The target is a bacterial toxin with the sequence: MYRLSVEASTDLDSILDYSFINFGANVMIKYYKSLEKCFDILDDNPDLGIEVEHIRPDYLCLQHRSHLIFYKKIKVGILIVRLLHANMDVSRHFN

The starting antibody Fv is: VH: QVQLVQSGAEVKKPGASVKVSCKAFGYTSTFYIIHWVRQAPGQGLEWVGWINIGNGNTNYAQKFQGRVTMTRDTSISTAYMELSRLRSDDTAVYYCARGNDHLDVLDIWGQGTMVTVSS VL: DIQMTQSPSSVSASVGDRVTIACRASESVDDYLNWYQQRPGKAPQLLIYAADLLQSGVPSRFSGSGSGTDFTLTINSLQPEDFATYYCQQNDRDPKTFGGGTKLEIK

All structures and binding effects described here are computed, and only experiments could confirm them.

The first step, heavy D101L/L103M (numbered sequentially along each chain), lowers predicted affinity. Both positions lie in CDR-H3. In the starting design, heavy D101 makes a backbone hydrogen bond to target S66 and also hydrogen bonds to target H85, while heavy L103 rests against V27, K30 and Y31 on a target helix. The variant cannot be placed reliably, so the cost of each mutation is unclear. The starting design remains the incumbent.

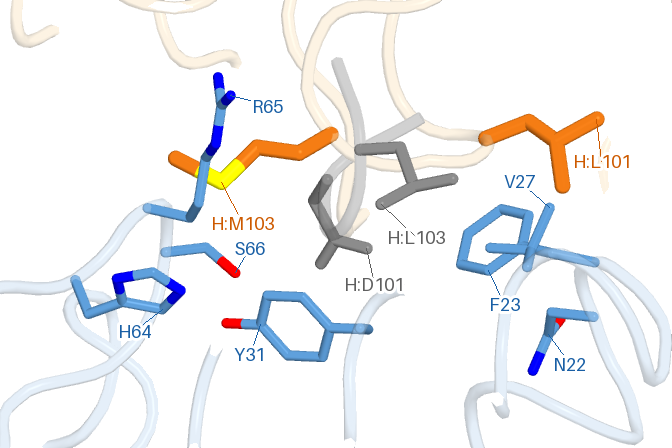
Heavy D101L/L103M is laid onto the earlier pose near target V27, Y31 and S66, with old side chains in gray, new ones in orange and target residues in blue. Only one of the repeated predictions is pictured each time, with dashes for its possible hydrogen bonds; a bond that most other predictions lack is treated as absent in the text.

Heavy N55Q/D101L is predicted to bind more weakly than the incumbent. Heavy N55, in CDR-H2, lies against target N87 and hydrogen bonds to it; glutamine keeps the amide but holds it farther out. No dependable pose emerges. Leucine at heavy 101 is shared with the previous variant, suggesting that a branched hydrocarbon suits the polar surroundings of target S66 and H85 poorly.

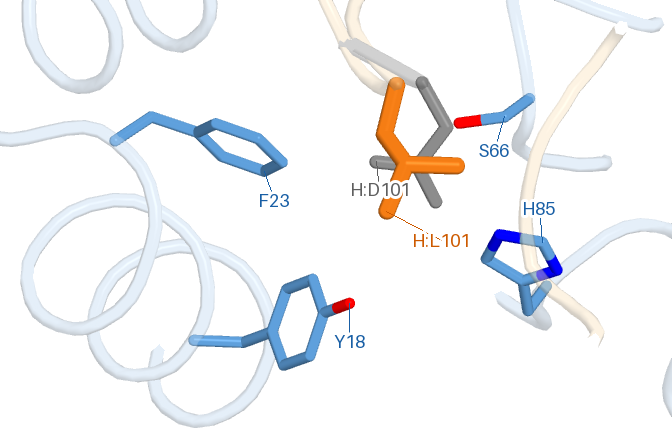
Heavy D101L is shown with target Y18, F23, S66 and H85.

With heavy G54S/H102T, predicted binding is reduced. Heavy G54 only grazes target N87, whereas heavy H102 nestles among target I15, Y18, S19, Y31 and H67 and hydrogen bonds to that serine. The new contacts are uncertain, but threonine is probably too short to fill the space occupied by the imidazole ring.

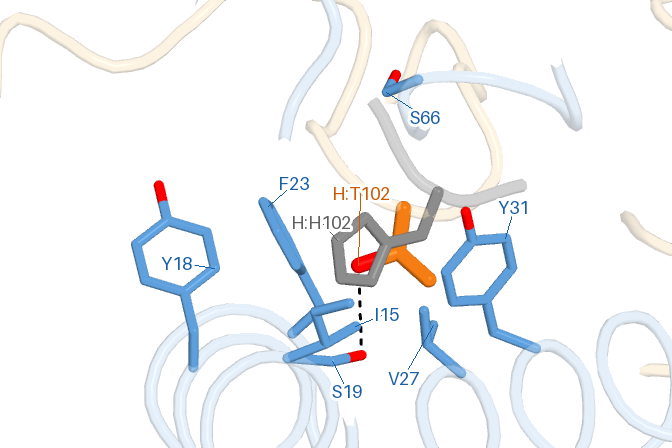
Heavy H102T is shown among target I15, Y18, S19 and Y31.

Pairing heavy L103P with light Y32D is predicted to destabilize the complex. Proline shortens the side chain facing the target helix and restricts the CDR-H3 backbone, while aspartate removes the CDR-L1 ring that lies against target R65. An acid near arginine might seem attractive, but no reliable pose supports a salt bridge, and either mutation could be responsible.

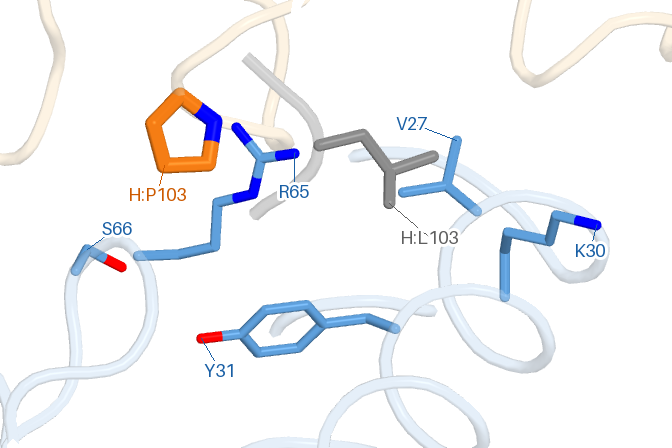
Heavy L103P is laid onto the earlier pose beside target V27, K30, Y31 and R65.

Predicted affinity is lower for heavy H102D/L103D. The original side chains cover a largely aromatic and aliphatic surface that includes target Y18, V27 and Y31. Adjacent carboxylates would be costly to strip of water there and would offer less packing, although this is an inference without a trustworthy model of the variant.

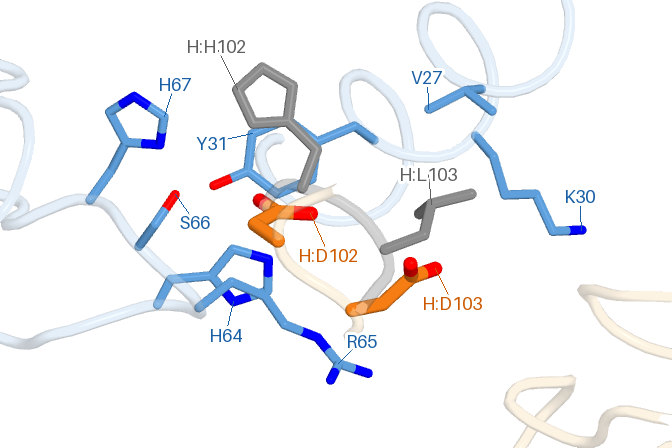
Heavy H102D/L103D is laid onto the earlier pose near target V27, K30, Y31 and H67.

The next step combines heavy D101F with light D92K, and predicted binding is weaker. Phenylalanine puts a large nonpolar ring where aspartate hydrogen bonds to target H85. In CDR-L3, lysine reverses the charge of a residue at the edge of target R65. Crowding and repulsion are both plausible, but the binding geometry is unresolved. The starting design is still the incumbent.

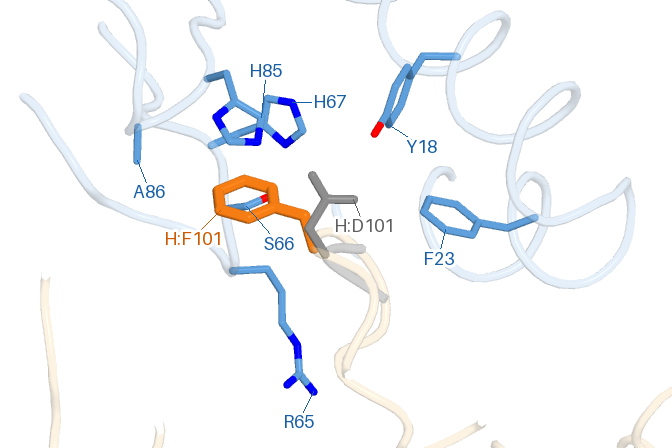
Heavy D101F is laid onto the earlier pose near target F23, S66 and H85.

Heavy F31S/I33N, in CDR-H1, is predicted to bind more tightly and becomes the incumbent. Heavy F31 lies against target H85 and N87; the serine instead hydrogen bonds to target Y18 and touches target F23. Heavy position 33 has no steady contact before or after. Elsewhere, heavy Y32 now meets target F23 and heavy L103 gains a backbone hydrogen bond to target R65, while heavy S29 loses its bond to target Y18 and light Y49 leaves target V27. A smaller residue at heavy 31 may let the loops settle differently, though the mutations cannot be credited separately.

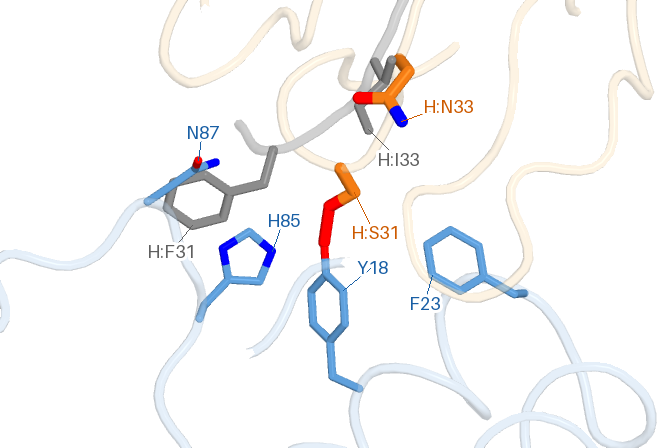
Heavy F31S/I33N is shown with target Y18, F23, H85 and N87.

For heavy Y32A with light L53W, predicted affinity is much lower than the new incumbent's. Alanine removes the ring that has just come to rest on target F23. In CDR-L2, tryptophan needs considerably more room than the leucine lying along target K30. Lost packing, added bulk or both could account for the result, as the variant has no well-defined pose.

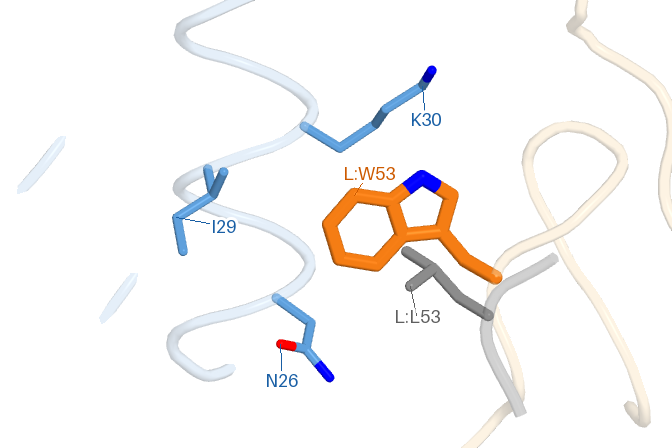
Light L53W is shown beside target N26, I29 and K30.

Heavy G54Y/N100W leaves predicted binding essentially unchanged. Tyrosine lies against target N87, which glycine hardly reaches, and tryptophan keeps the asparagine's contact with target F23 while extending to target V27. Neighboring contacts shift both ways: heavy N52 gains a hydrogen bond to target N87, for example, but heavy N55 stops packing there and heavy S31 leaves target F23. The gains and losses may cancel, and neither mutation is kept.

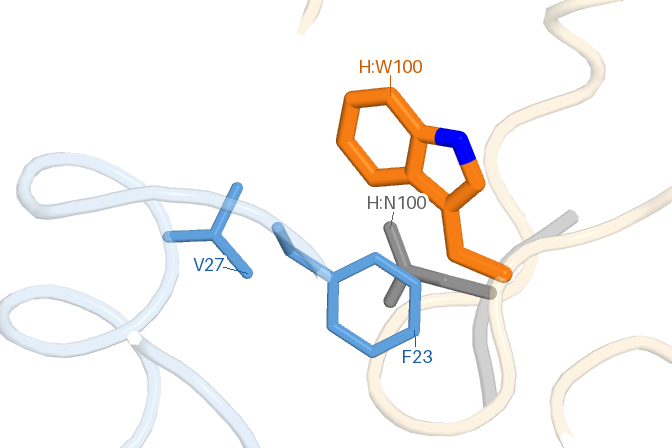
Heavy N100W is shown with target F23 and V27.

Heavy H102G/L103Q is predicted to destabilize the complex severely. Glycine removes the ring that sits among target S19, F23, Y31 and H67, and glutamine brings a polar amide to the leucine's site on target V27, K30 and Y31. No credible pose results. As with the paired aspartates, the likely lesson is that this part of CDR-H3 needs side chains that fill and cover the surface.

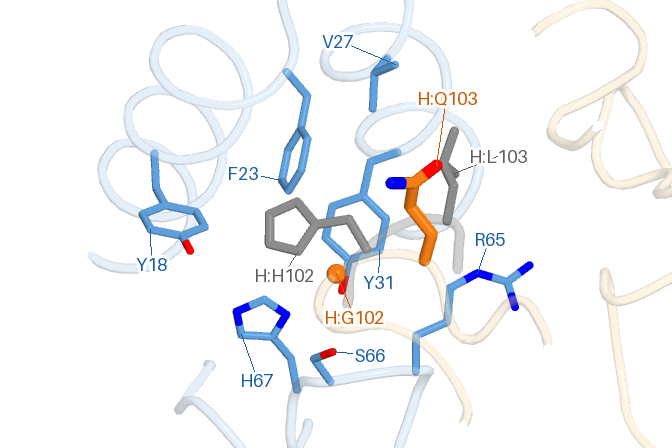
Heavy H102G/L103Q is shown among target F23, V27, Y31 and H67.

When heavy D104L is joined by light Y49E, predicted binding is greatly reduced. In the incumbent, heavy D104 only brushes target R65, and the framework residue light Y49 is just within reach of target N26. Such faint contacts do not explain the loss, and the variant's own are uncertain. These residues may help hold CDR-H3 in shape.

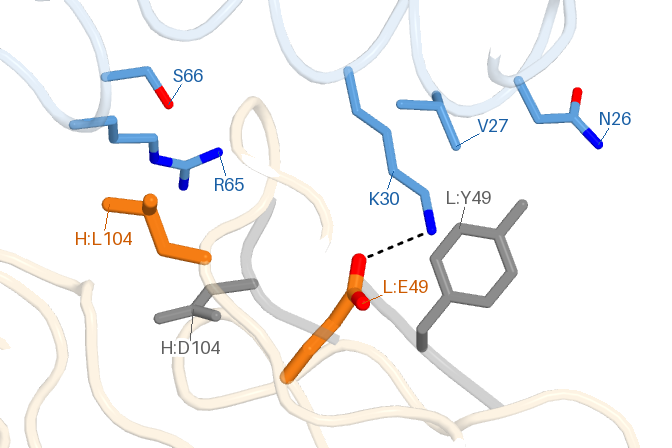
Heavy D104L and light Y49E are shown with target N26, V27, K30 and R65.

Predicted binding is about the same with heavy D101G and light Q55H. Glycine gives up the hydrogen bonds to target S66 and H85 and only skims target F23 and S66; light position 55 has no steady contact in either form. Meanwhile, CDR-H1 trades contacts with target Y18 and F23 for hydrogen bonds from heavy S31 to target N87 and from heavy N33 to target Q63 and the R65 backbone. The aspartate thus appears dispensable in this setting, perhaps through compensation. The incumbent stays.

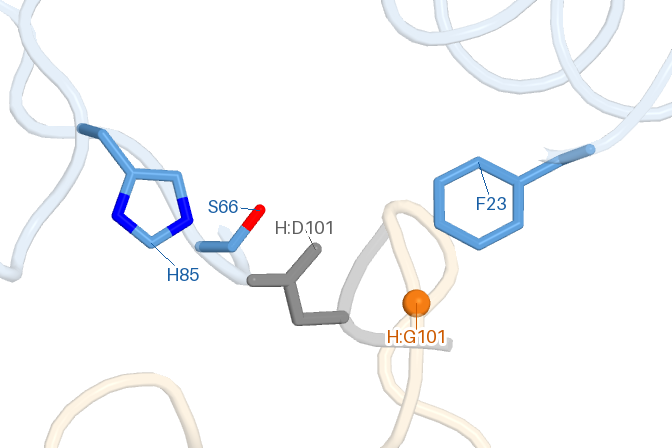
Heavy D101G is shown with target F23, S66 and H85.

Heavy N100F/D101Y is predicted to bind far more weakly. Aromatic rings replace the asparagine on target F23 and the aspartate beside target S66 and H85, and their placement cannot be established. Since earlier variants tolerate tryptophan at heavy 100 and glycine at heavy 101, excess bulk at 101 is the likelier cause. That reading also fits the leucine and phenylalanine variants there.

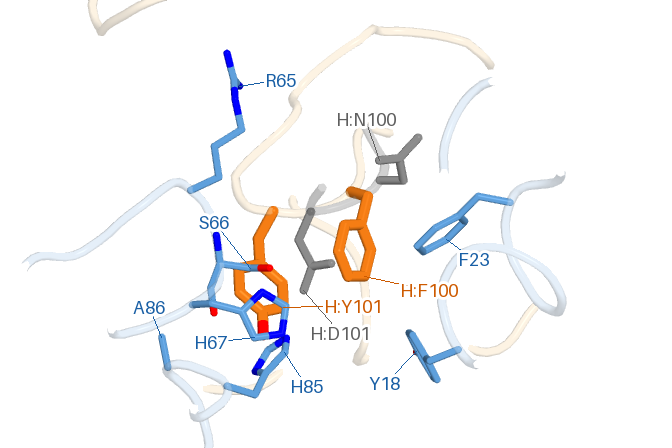
Heavy N100F/D101Y is laid onto the earlier pose near target Y18, F23, S66 and H85.

Light Y49F/L53R gives lower predicted affinity. Phenylalanine lies against target N26 and V27, where tyrosine makes little contact, and arginine touches and hydrogen bonds to target N26. However, the leucine's contact with target K30 disappears, as does that of heavy S31 with target F23. A positive charge near target K30 may cost more than the new hydrogen bond returns.

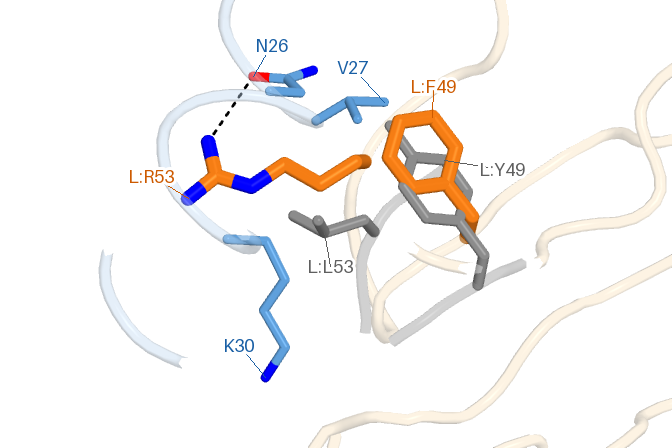
Light Y49F/L53R is shown with target N26, V27 and K30.

With heavy G54M and light K96W, predicted affinity is much higher, and both mutations enter the incumbent. Methionine, like glycine, scarcely reaches target N87. In CDR-L3, light K96 holds a positive charge close to target R65, whereas the neutral tryptophan just grazes it. Heavy N33 gains hydrogen bonds to target Q63 and the R65 backbone, and heavy W50 settles against target Q63, while heavy S31 and Y32 give up their contacts in the target Y18 and F23 region. Relief of charge repulsion is a reasonable explanation, although light K96W is not tested alone.

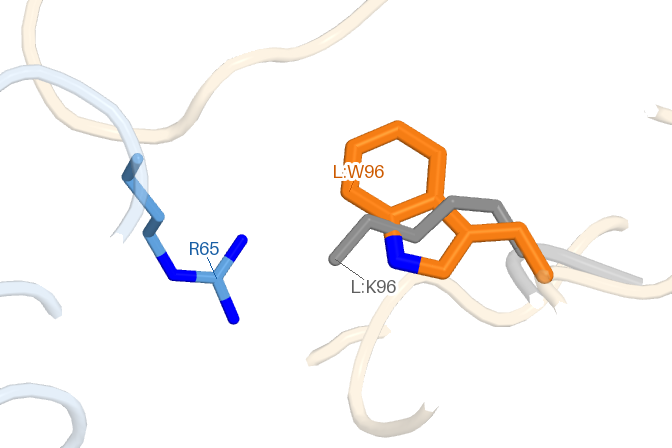
Light K96W is shown beside target R65, with the old binder laid onto the new pose.

Against this incumbent, heavy S31N/L103V makes predicted binding much weaker. Asparagine enlarges a side chain that now touches target N87. Valine remains hydrophobic, but it is shorter than leucine and branches nearer the backbone, so it may fail to span target V27, K30 and Y31. The modelled pose is too uncertain to distinguish these effects.

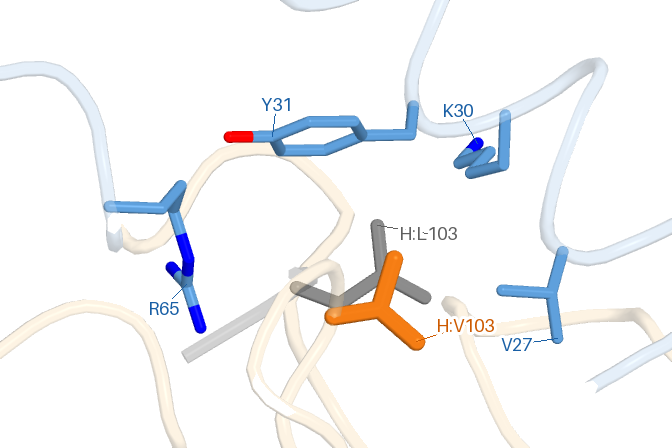
Heavy L103V is shown with target V27, K30, Y31 and R65.

Heavy S31G with light D94Y is predicted to stabilize the complex, and both are carried forward. Glycine only brushes target H85 and N87, and heavy M54 now lies against target N87, the serine's former partner. Light position 94, in CDR-L3, has no steady contact as either residue. Extra room near target N87 may help, but the contacts do not clearly explain the gain.

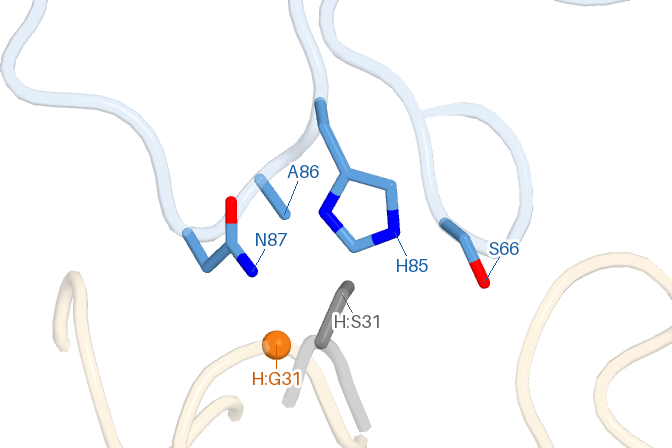
Heavy S31G is shown with target S66, H85, A86 and N87.

The best design overall carries heavy F31G/I33N/G54M and light D94Y/K96W, and is predicted to bind far more tightly than the start. Its sequence is: VH: QVQLVQSGAEVKKPGASVKVSCKAFGYTSTGYNIHWVRQAPGQGLEWVGWINIMNGNTNYAQKFQGRVTMTRDTSISTAYMELSRLRSDDTAVYYCARGNDHLDVLDIWGQGTMVTVSS VL: DIQMTQSPSSVSASVGDRVTIACRASESVDDYLNWYQQRPGKAPQLLIYAADLLQSGVPSRFSGSGSGTDFTLTINSLQPEDFATYYCQQNDRYPWTFGGGTKLEIK

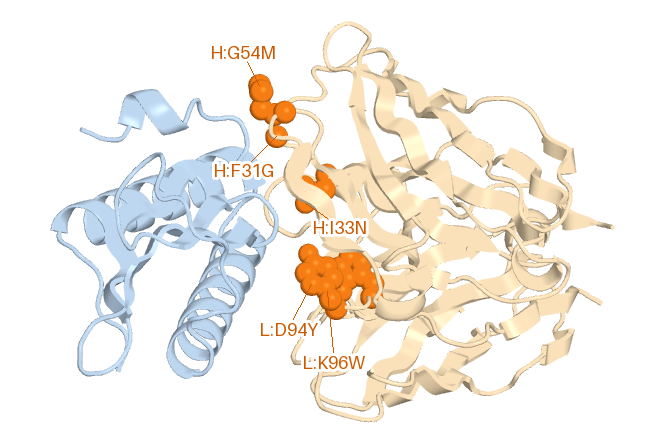
The whole final complex is shown with the target in pale blue, the binder in pale orange and side chains that differ from the start as orange spheres.

The predictions favor an interface centered on CDR-H3. In the confidently modelled final complex, heavy H102 fits among target Y18, S19, F23 and Y31, and heavy L103 covers target V27, K30 and Y31, with backbone hydrogen bonds to target S66 and R65, respectively. Histidine and leucine are the residues to keep, since every variant replacing either has lower predicted affinity, albeit always as a double mutant. Heavy 101 appears to need a small residue, with aspartate supplying hydrogen bonds to target S66 and H85.

Around this core, the models favor little or no side chain at heavy 31, methionine at heavy 54 against target N87, and the amides of heavy N33, N55 and N57 with the ring of heavy W50 around target Q63. The light chain complements the target's positive charges: light D31 and D52 pair with target K30, light D30 and D92 pair with target K37, and light 96 is neutral beside target R65. Light Y32, A50 and L53 add packing around target K30.

The predictions argue against bulk at heavy 101, shortened or acidic side chains at heavy 102 and 103, and added positive charge near target K30 or R65. They also advise caution with residues such as heavy D104 and light Y49, whose faint contacts may understate their role.